# Mutating an antibody Fv against a winged helix-turn-helix regulator

The target was a winged helix-turn-helix transcriptional regulator from an Anaerolineae bacterium.

Target sequence: MGRKASVDRIQEIGKFVERHPGCKPTDVARELGLKPSAVTRSLPAVEDAGILLYEDKKGGLWPFGKQR

Starting Fv, numbered sequentially along each chain: VH: EVQLVQSGAEVKKPGASVKVSCKASGYTFLAYAMYWVRQAPGQGLEWIGEIDPFLNETNFNEKFKSRATLTVDTSTSTAYLELSSLRSEDTAVYYCARGHTFDYWGQGTLVTVSS VL: DIQMTQSPSSLSASVGDRVTITCKASQNVEDFLAWFQQKPGKAPKGLIYSASNLHSGVPSRFSGSGSGTDFTLTISSLQPEDFATYYCQQYYYDRSTFGQGTKVEIK

Predicted structure:
Amino acid sequence: MGRKASVDRIQEIGKFVERHPGCKPTDVARELGLKPSAVTRSLPAVEDAGILLYEDKKGGLWPFGKQR
Amino acid sequence: EVQLVQSGAEVKKPGASVKVSCKASGYTFLAYAMYWVRQAPGQGLEWIGEIDPFLNETNFNEKFKSRATLTVDTSTSTAYLELSSLRSEDTAVYYCARGHTFDYWGQGTLVTVSS
Amino acid sequence: DIQMTQSPSSLSASVGDRVTITCKASQNVEDFLAWFQQKPGKAPKGLIYSASNLHSGVPSRFSGSGSGTDFTLTISSLQPEDFATYYCQQYYYDRSTFGQGTKVEIK
């Protein structure tokens, strides 16, 4: 029986934003133990993997379809 | 369990290079940056640099930037530090650590530089 | 570079004492601050991330507080295994920096 091997950065960013719509990249970084720049630099790869996120005017991140 | 296993101790002459390996297991290698830190005898910790294997990006302490090279081999989940133009003051224990929060550290690799 | 200054550089304490160590950053690092412990001849061990979050398996007598530039590590009741050197580290900026360490010694 193994622990969950490790958290995929792409999946964990997507999951956090889904649980916390409107969160900032720094909120993601804080939760995942990443420096803030690592989160913002990872967002293109999150999008490329098909996890669609939208950024509002204040820099908040939203899952596709939840902005309403 | 997360493990970081480093290569064995090295003895080098001034002017030589050393390459230290750090093999990671028990986690998704791409999910975490790898830090390299050294500790000279009786001294505190000194950050050398880091590599983000997901982004394939490096950051260095300016002191080491001209002499240090950080690489990864994602197929073996192994990180490498190469330090060139060694001097006696480079004698230290070299650690790899899983960043950015340093929850897991390698056992350390003693590099001794002496004539 | 952001300088991290720990106080005190060393201290002597008895088992059961409340121990407080401070770390000051030369610029705002928000709460992207970690604490770790190192015993002689051993690799360091992570204690706290994001200023106040304990890593798994770290005893609850350890706590962290602060944000911005002023941070505190507290050991509420010092145990024999807590005699070690403690370091802070900021990871807000791309170039991470460490405090110089605080040695906690038996009185």
């Amino acid at each position: 029986m193994g622990r969950k091997a490790s958290v995929d950065r792409i999946q964990e960013i997507g999951k956090f934003v889904e649980r916390h719509p409107g969160c900032k990249p720094t909120d993601v970084a804080r939760e995942l133990g990443l420096k803030p720049s690592a989160v913002t630099r990872s967002l293109p790869a999150v999008e490329d993997a098909g996890i669609l996120l939208y950024e509002d005017k204040k820099g908040g991140l939203w899952p596709f379809g939840k902005q309403r | 369990e997360v493990q970081l296993v480093q290569s064995g101790a090295e003895v080098k002459k001034p002017g030589a290079s050393v390459k230290v390996s750090c093999k990671a297991s028990g986690y998704t290698f791409l999910a975490y940056a790898m830090y390299w830190v050294r500790q000279a005898p009786g001294q505190g910790l000194e950050w050398i640099g880091e590599i983000d294997p997901f982004l394939n990006e490096t950051n260095f302490n300016e002191k080491f930037k001209s002499r240090a090279t950080l690489t990864v081999d994602t197929s073996t989940s192994t990180a490498y530090l190469e330090l060139s133009s060694l001097r006696s003051e480079d004698t230290a224990v070299y650690y790899c650590a899983r960043g950015h929060t340093f929850d897991y550290w390698g056992q350390g690799t003693l590099v001794t530089v002496s004539s | 570079d952001i300088q991290m200054t720990q106080s005190p550089s060393s201290l002597s304490a008895s088992v059961g004492d409340r121990v407080t160590i401070t770390c000051k950053a030369s610029q705002n690092v928000e709460d992207f601050l970690a604490w770790f412990q190192q015993k002689p001849g051993k690799a360091p061990k992570g204690l706290i991330y994001s200023a106040s979050n304990l890593h798994s398996g770290v005893p609850s007598r350890f706590s962290g507080s602060g944000s911005g530039t002023d941070f505190t590590l507290t050991i509420s009741s010092l145990q024999p295994e807590d005699f070690a050197t403690y370091y802070c580290q900021q990871y807000y900026y791309d170039r991470s920096t460490f405090g110089q360490g605080t040695k906690v010694e038996i009185k």

All structures and binding changes here were computed rather than measured, reflecting how a structure prediction model judged each variant's interface.

## Heavy p.Tyr27Glu + p.Glu50Ile + p.Leu55Tyr + light p.Tyr49His

This variant was a far poorer predicted binder than the starting baseline. Heavy Glu50 had formed a salt bridge with target Lys35, and heavy Leu55 had rested against target Arg41, while heavy Tyr27 and light Tyr49 made little or no contact. The mutated Fv could not be placed reliably. Removing the lysine's charge partner was a plausible cause, though the other mutations may have contributed.

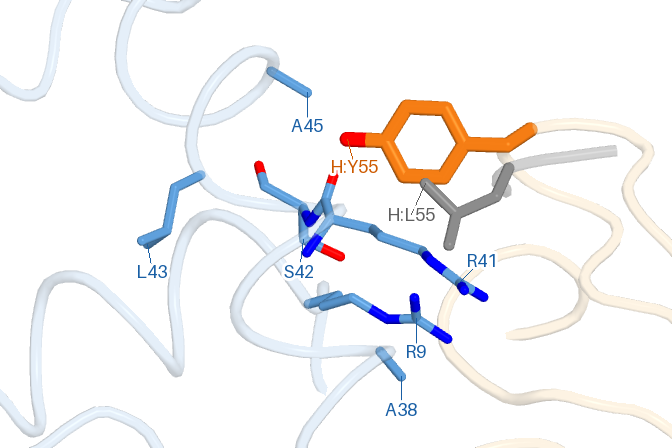
Heavy p.Leu55Tyr laid onto the baseline pose, with the old side chain gray, the new one orange and target residues, including Arg41 and Ser42, blue. The close-ups each come from a single predicted structure, whose polar contacts are dashed; only those that persist from model to model count as bonds in the text.

## Light p.Phe32Ile

On its own, light p.Phe32Ile was predicted to be very harmful. The CDR-L1 phenylalanine had nestled against target Thr26, Ala29, Arg30 and Pro36, and without it no dependable binding mode emerged. Isoleucine is also hydrophobic, so this patch probably needed the reach and flat face of the ring.

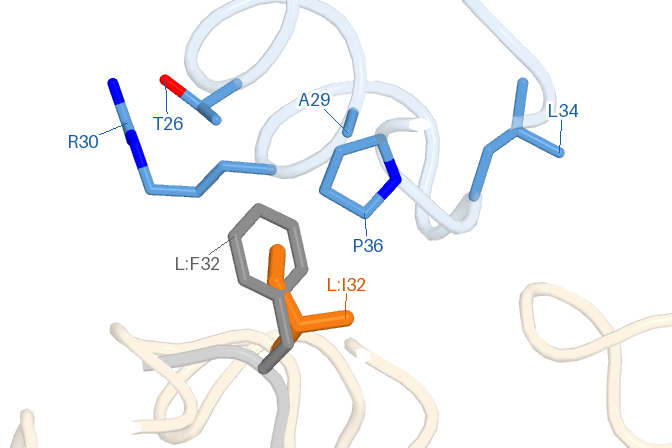
Light p.Phe32Ile beside target Thr26, Ala29, Arg30 and Pro36.

## Light p.Tyr91Phe

Removing this CDR-L3 hydroxyl gave a poorer predicted binder. The ring still lay against target Leu34 and Lys35 and now also met Gly33. Elsewhere, however, light Asp94 lost its salt bridge to target Arg41, and heavy Thr28 lost its hydrogen bond to the backbone of target Ser6. The hydroxyl may have helped set how the Fv sat on the target.

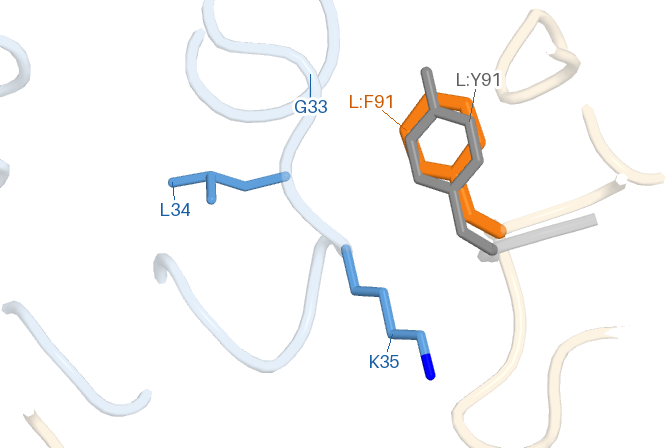
Light p.Tyr91Phe beside target Gly33, Leu34 and Lys35.

## Heavy p.Ala31Met + p.Phe54Tyr + p.Leu55Trp + p.His100Phe

Together, these mutations were predicted to be harmful. In the baseline, heavy Phe54 had covered target Arg9, Ile10, Ser42 and Ala45, with heavy Ala31 grazing target Val7 and Arg9. Heavy Leu55 had met target Arg41, and heavy His100 target Leu34 and Lys35. Every replacement was larger, which suggested crowding, but the variant's placement was too uncertain to confirm that.

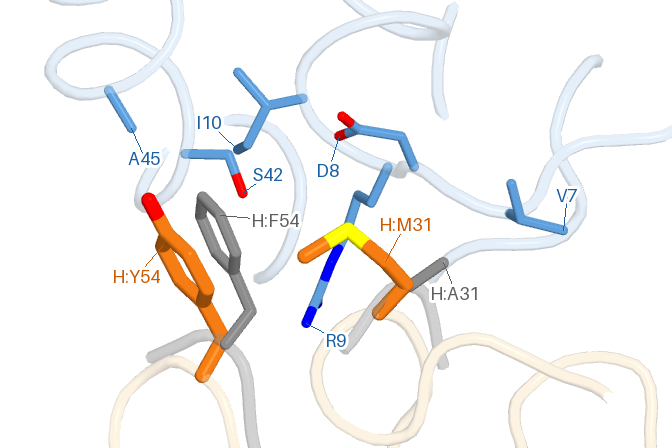
Heavy p.Phe54Tyr + p.Ala31Met near target Val7, Arg9, Ile10, Ser42 and Ala45.

## Heavy p.Ala31Gly + p.Glu57Gln + p.His100Asp + light p.Ser96Tyr

This combination was a better predicted binder and became the baseline. In CDR-H3, heavy Asp100 kept the histidine's contacts with target Leu34 and Lys35 and added a hydrogen bond to the Lys35 backbone. Light Tyr96 reached the same lysine, where serine had made no steady contact, and light Asp94 exchanged a backbone hydrogen bond to it for a salt bridge. Heavy Phe54 also picked up target Val7.

Heavy Gln57 gave up the glutamate's salt bridge to target Arg41, and heavy Thr28 lost its bond to target Ser6. Heavy Gly31, like alanine, only brushed the target. A fuller enclosure of target Lys35 may have outweighed the losses, since lysine suits rings along its stem and acids near its tip, but no mutation could be credited alone.

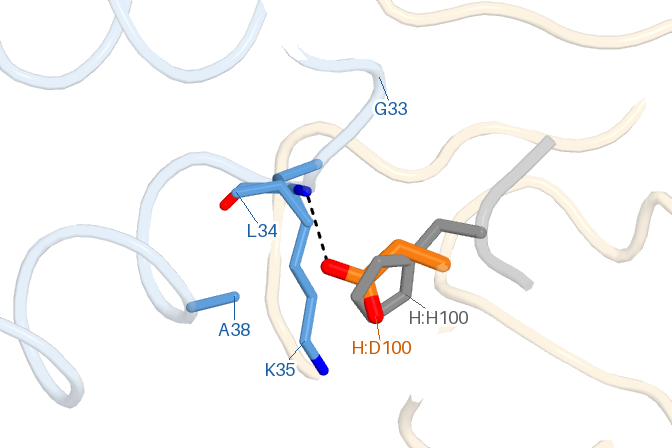
Heavy p.His100Asp beside target Gly33, Leu34, Lys35 and Ala38.

## Heavy p.Leu30Gly + p.Leu55His + light p.Tyr92Ser + p.Asp94Tyr

Predicted binding was far poorer than for the new baseline. Light Asp94 had bridged target Lys35 and Arg41 and hydrogen-bonded to Ser37. Light Tyr92 had leaned on target Pro36 and heavy Leu55 on target Arg41, while heavy Leu30 was peripheral. No trustworthy complex emerged, perhaps because CDR-L3 lost both a well-placed charge and the ring against the proline.

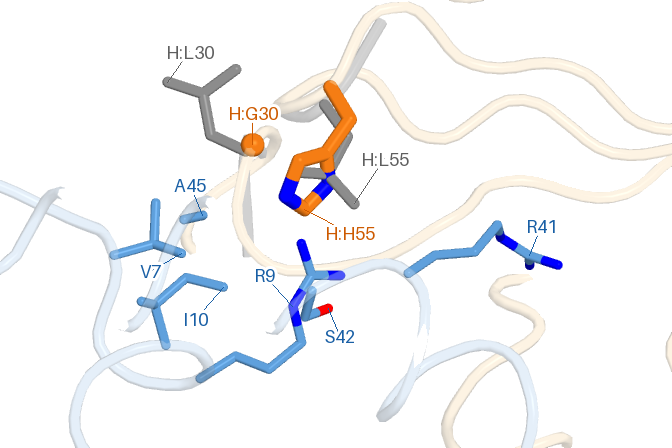
Heavy p.Leu55His + p.Leu30Gly laid onto the baseline pose, near target Val7, Arg9 and Arg41.

## Heavy p.Leu30Ile + p.Asp52Leu + light p.Asp94Gly + p.Tyr96Ser

These mutations were predicted to be strongly harmful. They removed the acids pairing heavy Asp52 with target Arg9 and light Asp94 with target Lys35 and Arg41, along with the light Tyr96 ring. The new contacts could not be determined, but stripping negative charge from opposite a basic surface seemed a likelier cause than altering the peripheral heavy Leu30.

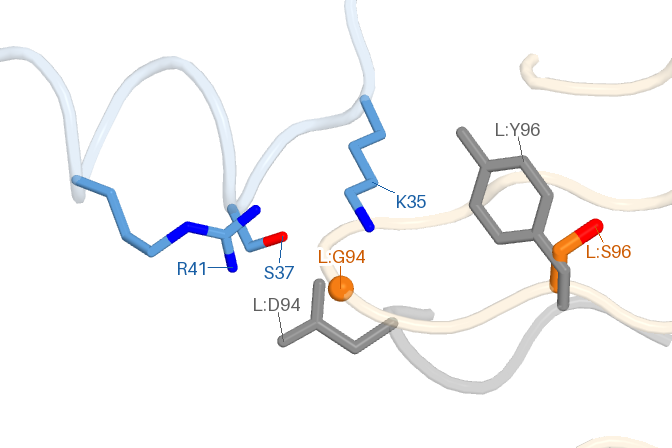
Light p.Asp94Gly + p.Tyr96Ser laid onto the baseline pose, near target Lys35, Ser37 and Arg41.

## Heavy p.Tyr35Ile + p.Leu55Asn + p.Asp100Gly + light p.Tyr91Asp

The result was a much poorer predicted binder. Target Lys35 had been hydrogen-bonded by heavy Tyr35 and Asp100 and flanked by light Tyr91, while heavy Leu55 had touched target Arg41. The variant found no convincing position, plausibly because much of the lysine's pocket was dismantled at once.

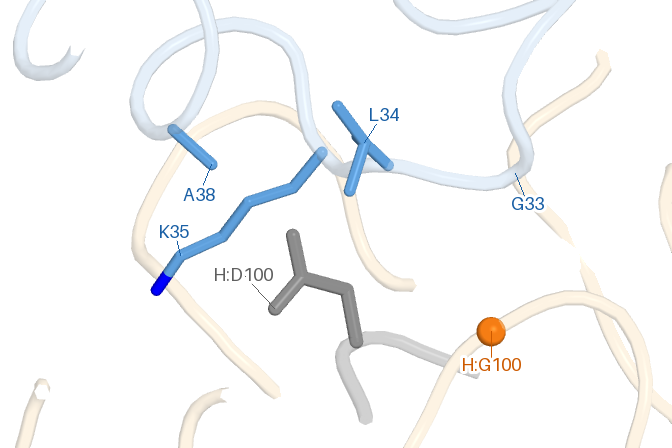
Heavy p.Asp100Gly laid onto the baseline pose, beside target Leu34 and Lys35.

## Heavy p.Phe102Leu

Heavy p.Phe102Leu was predicted to be helpful and was carried into the baseline. Neither side chain at this CDR-H3 position made steady contact with the target, so direct contacts did not explain the gain. The backbone of heavy Gly31 did acquire a hydrogen bond to target Arg9, suggesting that the smaller leucine let the loops settle differently.

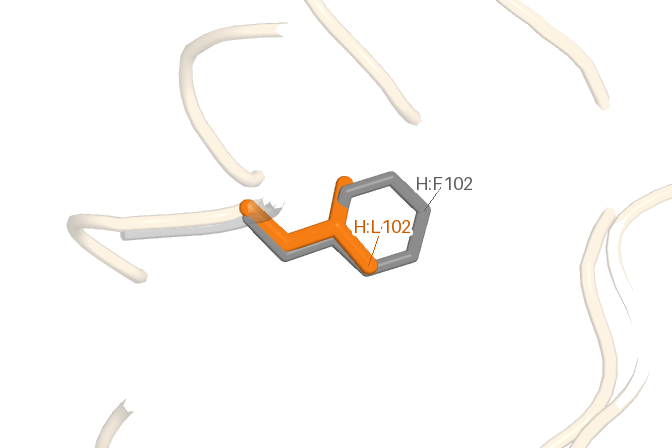
Heavy p.Phe102Leu, with no target residue close enough to be drawn.

## Heavy p.Leu55Met + light p.Ser50Pro + p.Asp94Ile + p.Tyr96Phe

This set made a poorer predicted binder. Light Ile94 touched target Ser37 and made a backbone hydrogen bond to target Lys35, but lacked the aspartate's salt bridges. Heavy Met55 only skimmed target Arg41, where leucine had sat closely. Light Phe96 stayed against target Lys35, and light Pro50, like serine, hardly met target Arg30. The lost charge pairing was the likeliest explanation, although it was not isolated.

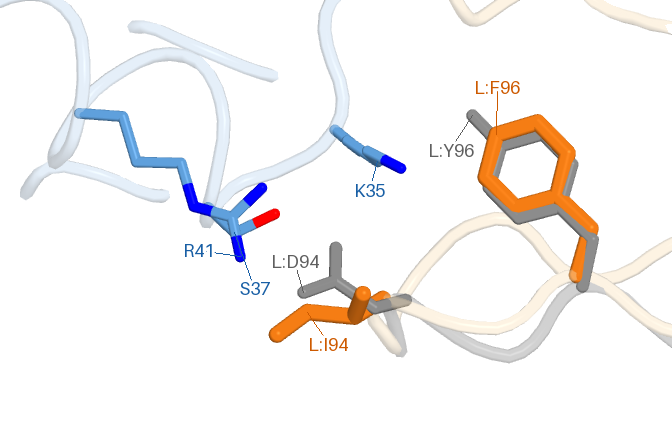
Light p.Asp94Ile + p.Tyr96Phe beside target Lys35, Ser37 and Arg41.

## Heavy p.Tyr32Phe

This CDR-H1 mutation was predicted to be harmless but brought no clear gain, so the baseline stood. The tyrosine had made no steady target contact, and phenylalanine merely grazed target Arg9. A new contact between light Tyr49 and target Gly33 apparently counted for little.

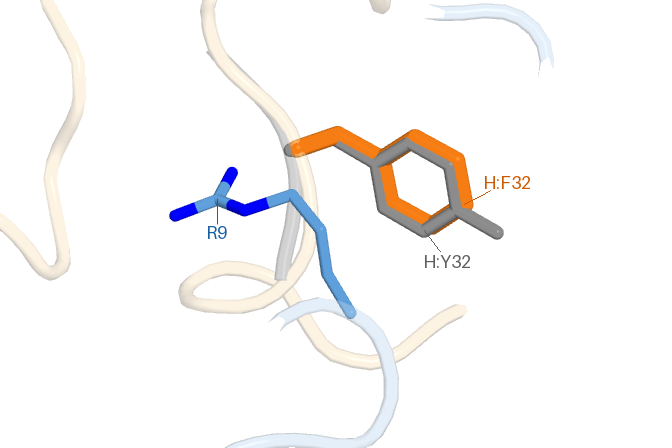
Heavy p.Tyr32Phe near target Arg9.

## Heavy p.Gly31Ala + light p.Glu30Lys + p.Phe32Tyr + p.Tyr96Asn

The prediction marked this combination as very harmful. Light Glu30 had formed a salt bridge with target Arg30, which a lysine would be expected to repel. The other mutations altered the light Phe32 ring beside that arginine, removed the light Tyr96 ring from target Lys35, and added a methyl where heavy Gly31 bonded to target Arg9. Without a reliable complex, their effects could not be traced.

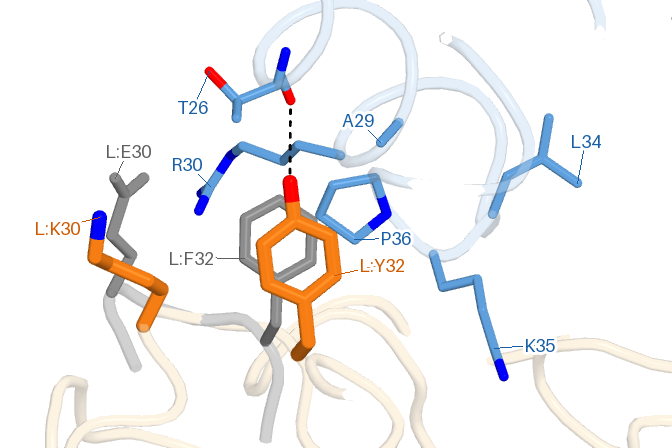
Light p.Phe32Tyr + p.Glu30Lys near target Thr26, Ala29, Arg30 and Pro36.

## Heavy p.Phe54Glu + light p.Glu30Gln + p.Phe32Gln + p.Ser50Glu

A far poorer predicted binder resulted. Heavy Phe54, which in this baseline covered target Ser6, Val7 and Ile10, turned polar, as did light Phe32 on the patch around target Ala29. Light Gln30 lacked the charge that had paired with target Arg30, and adding an acid at nearby light position 50 did not rescue the variant. Its placement was uncertain, but extra acids seemed no substitute for aromatic packing.

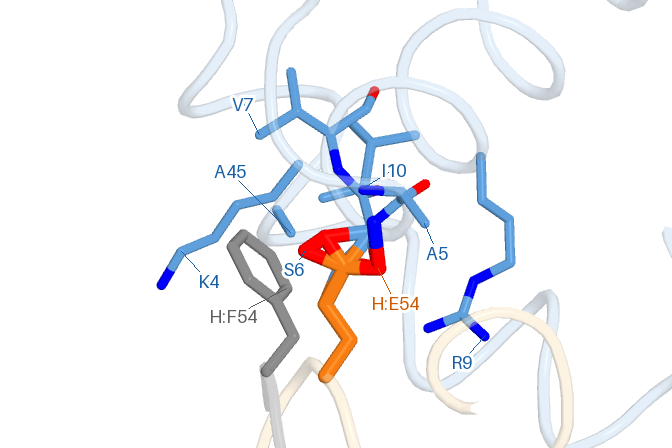
Heavy p.Phe54Glu near target Ser6, Val7, Arg9 and Ile10.

## Heavy p.Tyr32Lys + p.Phe54Ile + p.Leu55Val + light p.Phe32Tyr

These changes were predicted to be severely harmful. Light Tyr32 hydrogen-bonded to the backbone of target Thr26 and kept Ala29 and Pro36, but no longer lay against Arg30. Heavy Ile54 met target Val7, Arg9 and Ile10, and heavy Val55 retained target Arg41. Heavy Lys32 made no steady contact, though it added positive charge near a basic surface.

Heavy Gly31 lost its bond to target Arg9, while heavy Gln57 and light Ser50 gained hydrogen bonds to target Arg41 and Arg30, respectively. This mixed picture did not readily explain so large a decline.

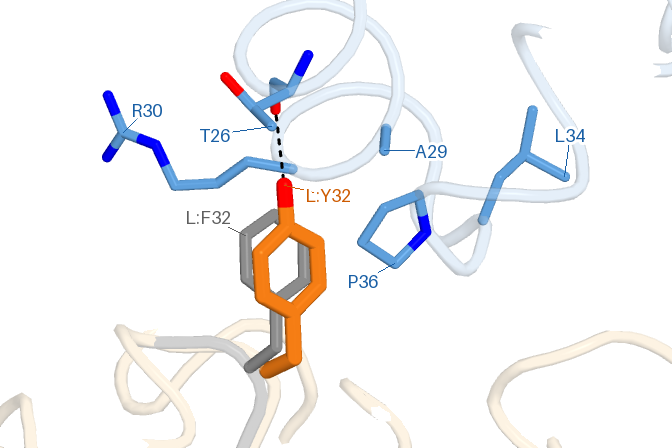
Light p.Phe32Tyr beside target Thr26, Ala29, Arg30 and Pro36.

## Light p.Tyr92Phe

Predicted binding was essentially unchanged, and the baseline kept its tyrosine. Either ring rested on target Pro36, suggesting that the aromatic face mattered here and the hydroxyl was dispensable.

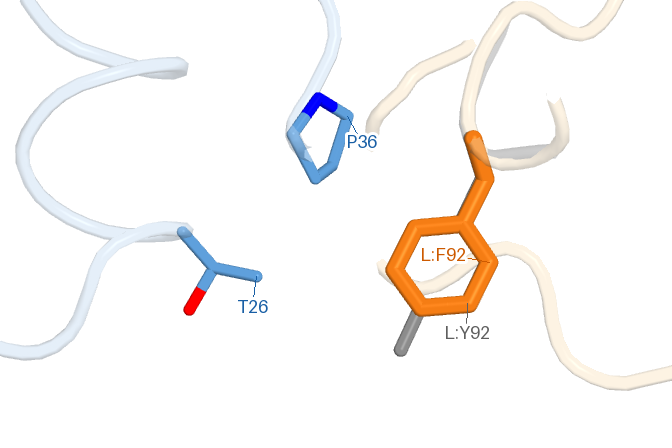
Light p.Tyr92Phe beside target Thr26 and Pro36.

## Heavy p.Ala31Gly + p.Glu57Gln + p.His100Asp + p.Phe102Leu + light p.Ser96Tyr

The best design carried these mutations. It had a confidently modelled interface and was a far better predicted binder than the starting Fv.

Final sequence: VH: EVQLVQSGAEVKKPGASVKVSCKASGYTFLGYAMYWVRQAPGQGLEWIGEIDPFLNQTNFNEKFKSRATLTVDTSTSTAYLELSSLRSEDTAVYYCARGDTLDYWGQGTLVTVSS VL: DIQMTQSPSSLSASVGDRVTITCKASQNVEDFLAWFQQKPGKAPKGLIYSASNLHSGVPSRFSGSGSGTDFTLTISSLQPEDFATYYCQQYYYDRYTFGQGTKVEIK

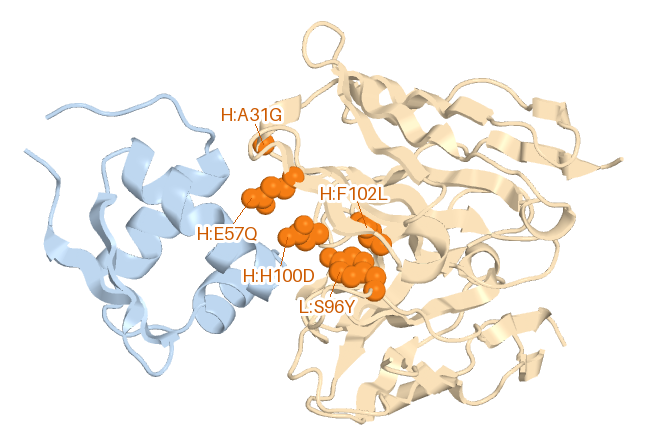
The final complex, with the target pale blue, the binder pale orange and side chains that differ from the start as orange spheres.

## What the predictions favored

The predictions favored enclosing target Lys35 with acids (heavy Glu50 and Asp100, light Asp94) and tyrosines (heavy Tyr35, light Tyr91 and Tyr96). They also favored acids facing the arginines: heavy Asp52 for target Arg9, light Glu30 and Asp31 for target Arg30, and light Asp94 for target Arg41. Most of this evidence came from modelled contacts and combined mutations.

Around those charges, the preferred packing came from light Phe32 on the patch at target Ala29, heavy Phe54 by target Val7 and Ile10, heavy Leu55 along target Arg41, and either tyrosine or phenylalanine at light 92 against target Pro36. Away from direct contact, leucine was favored over phenylalanine at heavy 102.

The clearest changes to avoid, each tested alone, were isoleucine at light 32 and loss of the light Tyr91 hydroxyl. Combinations that removed the acids at heavy 50 or 52 or light 30 or 94, opened the lysine's pocket, or replaced heavy Phe54 or Leu55 were also predicted to bind less well.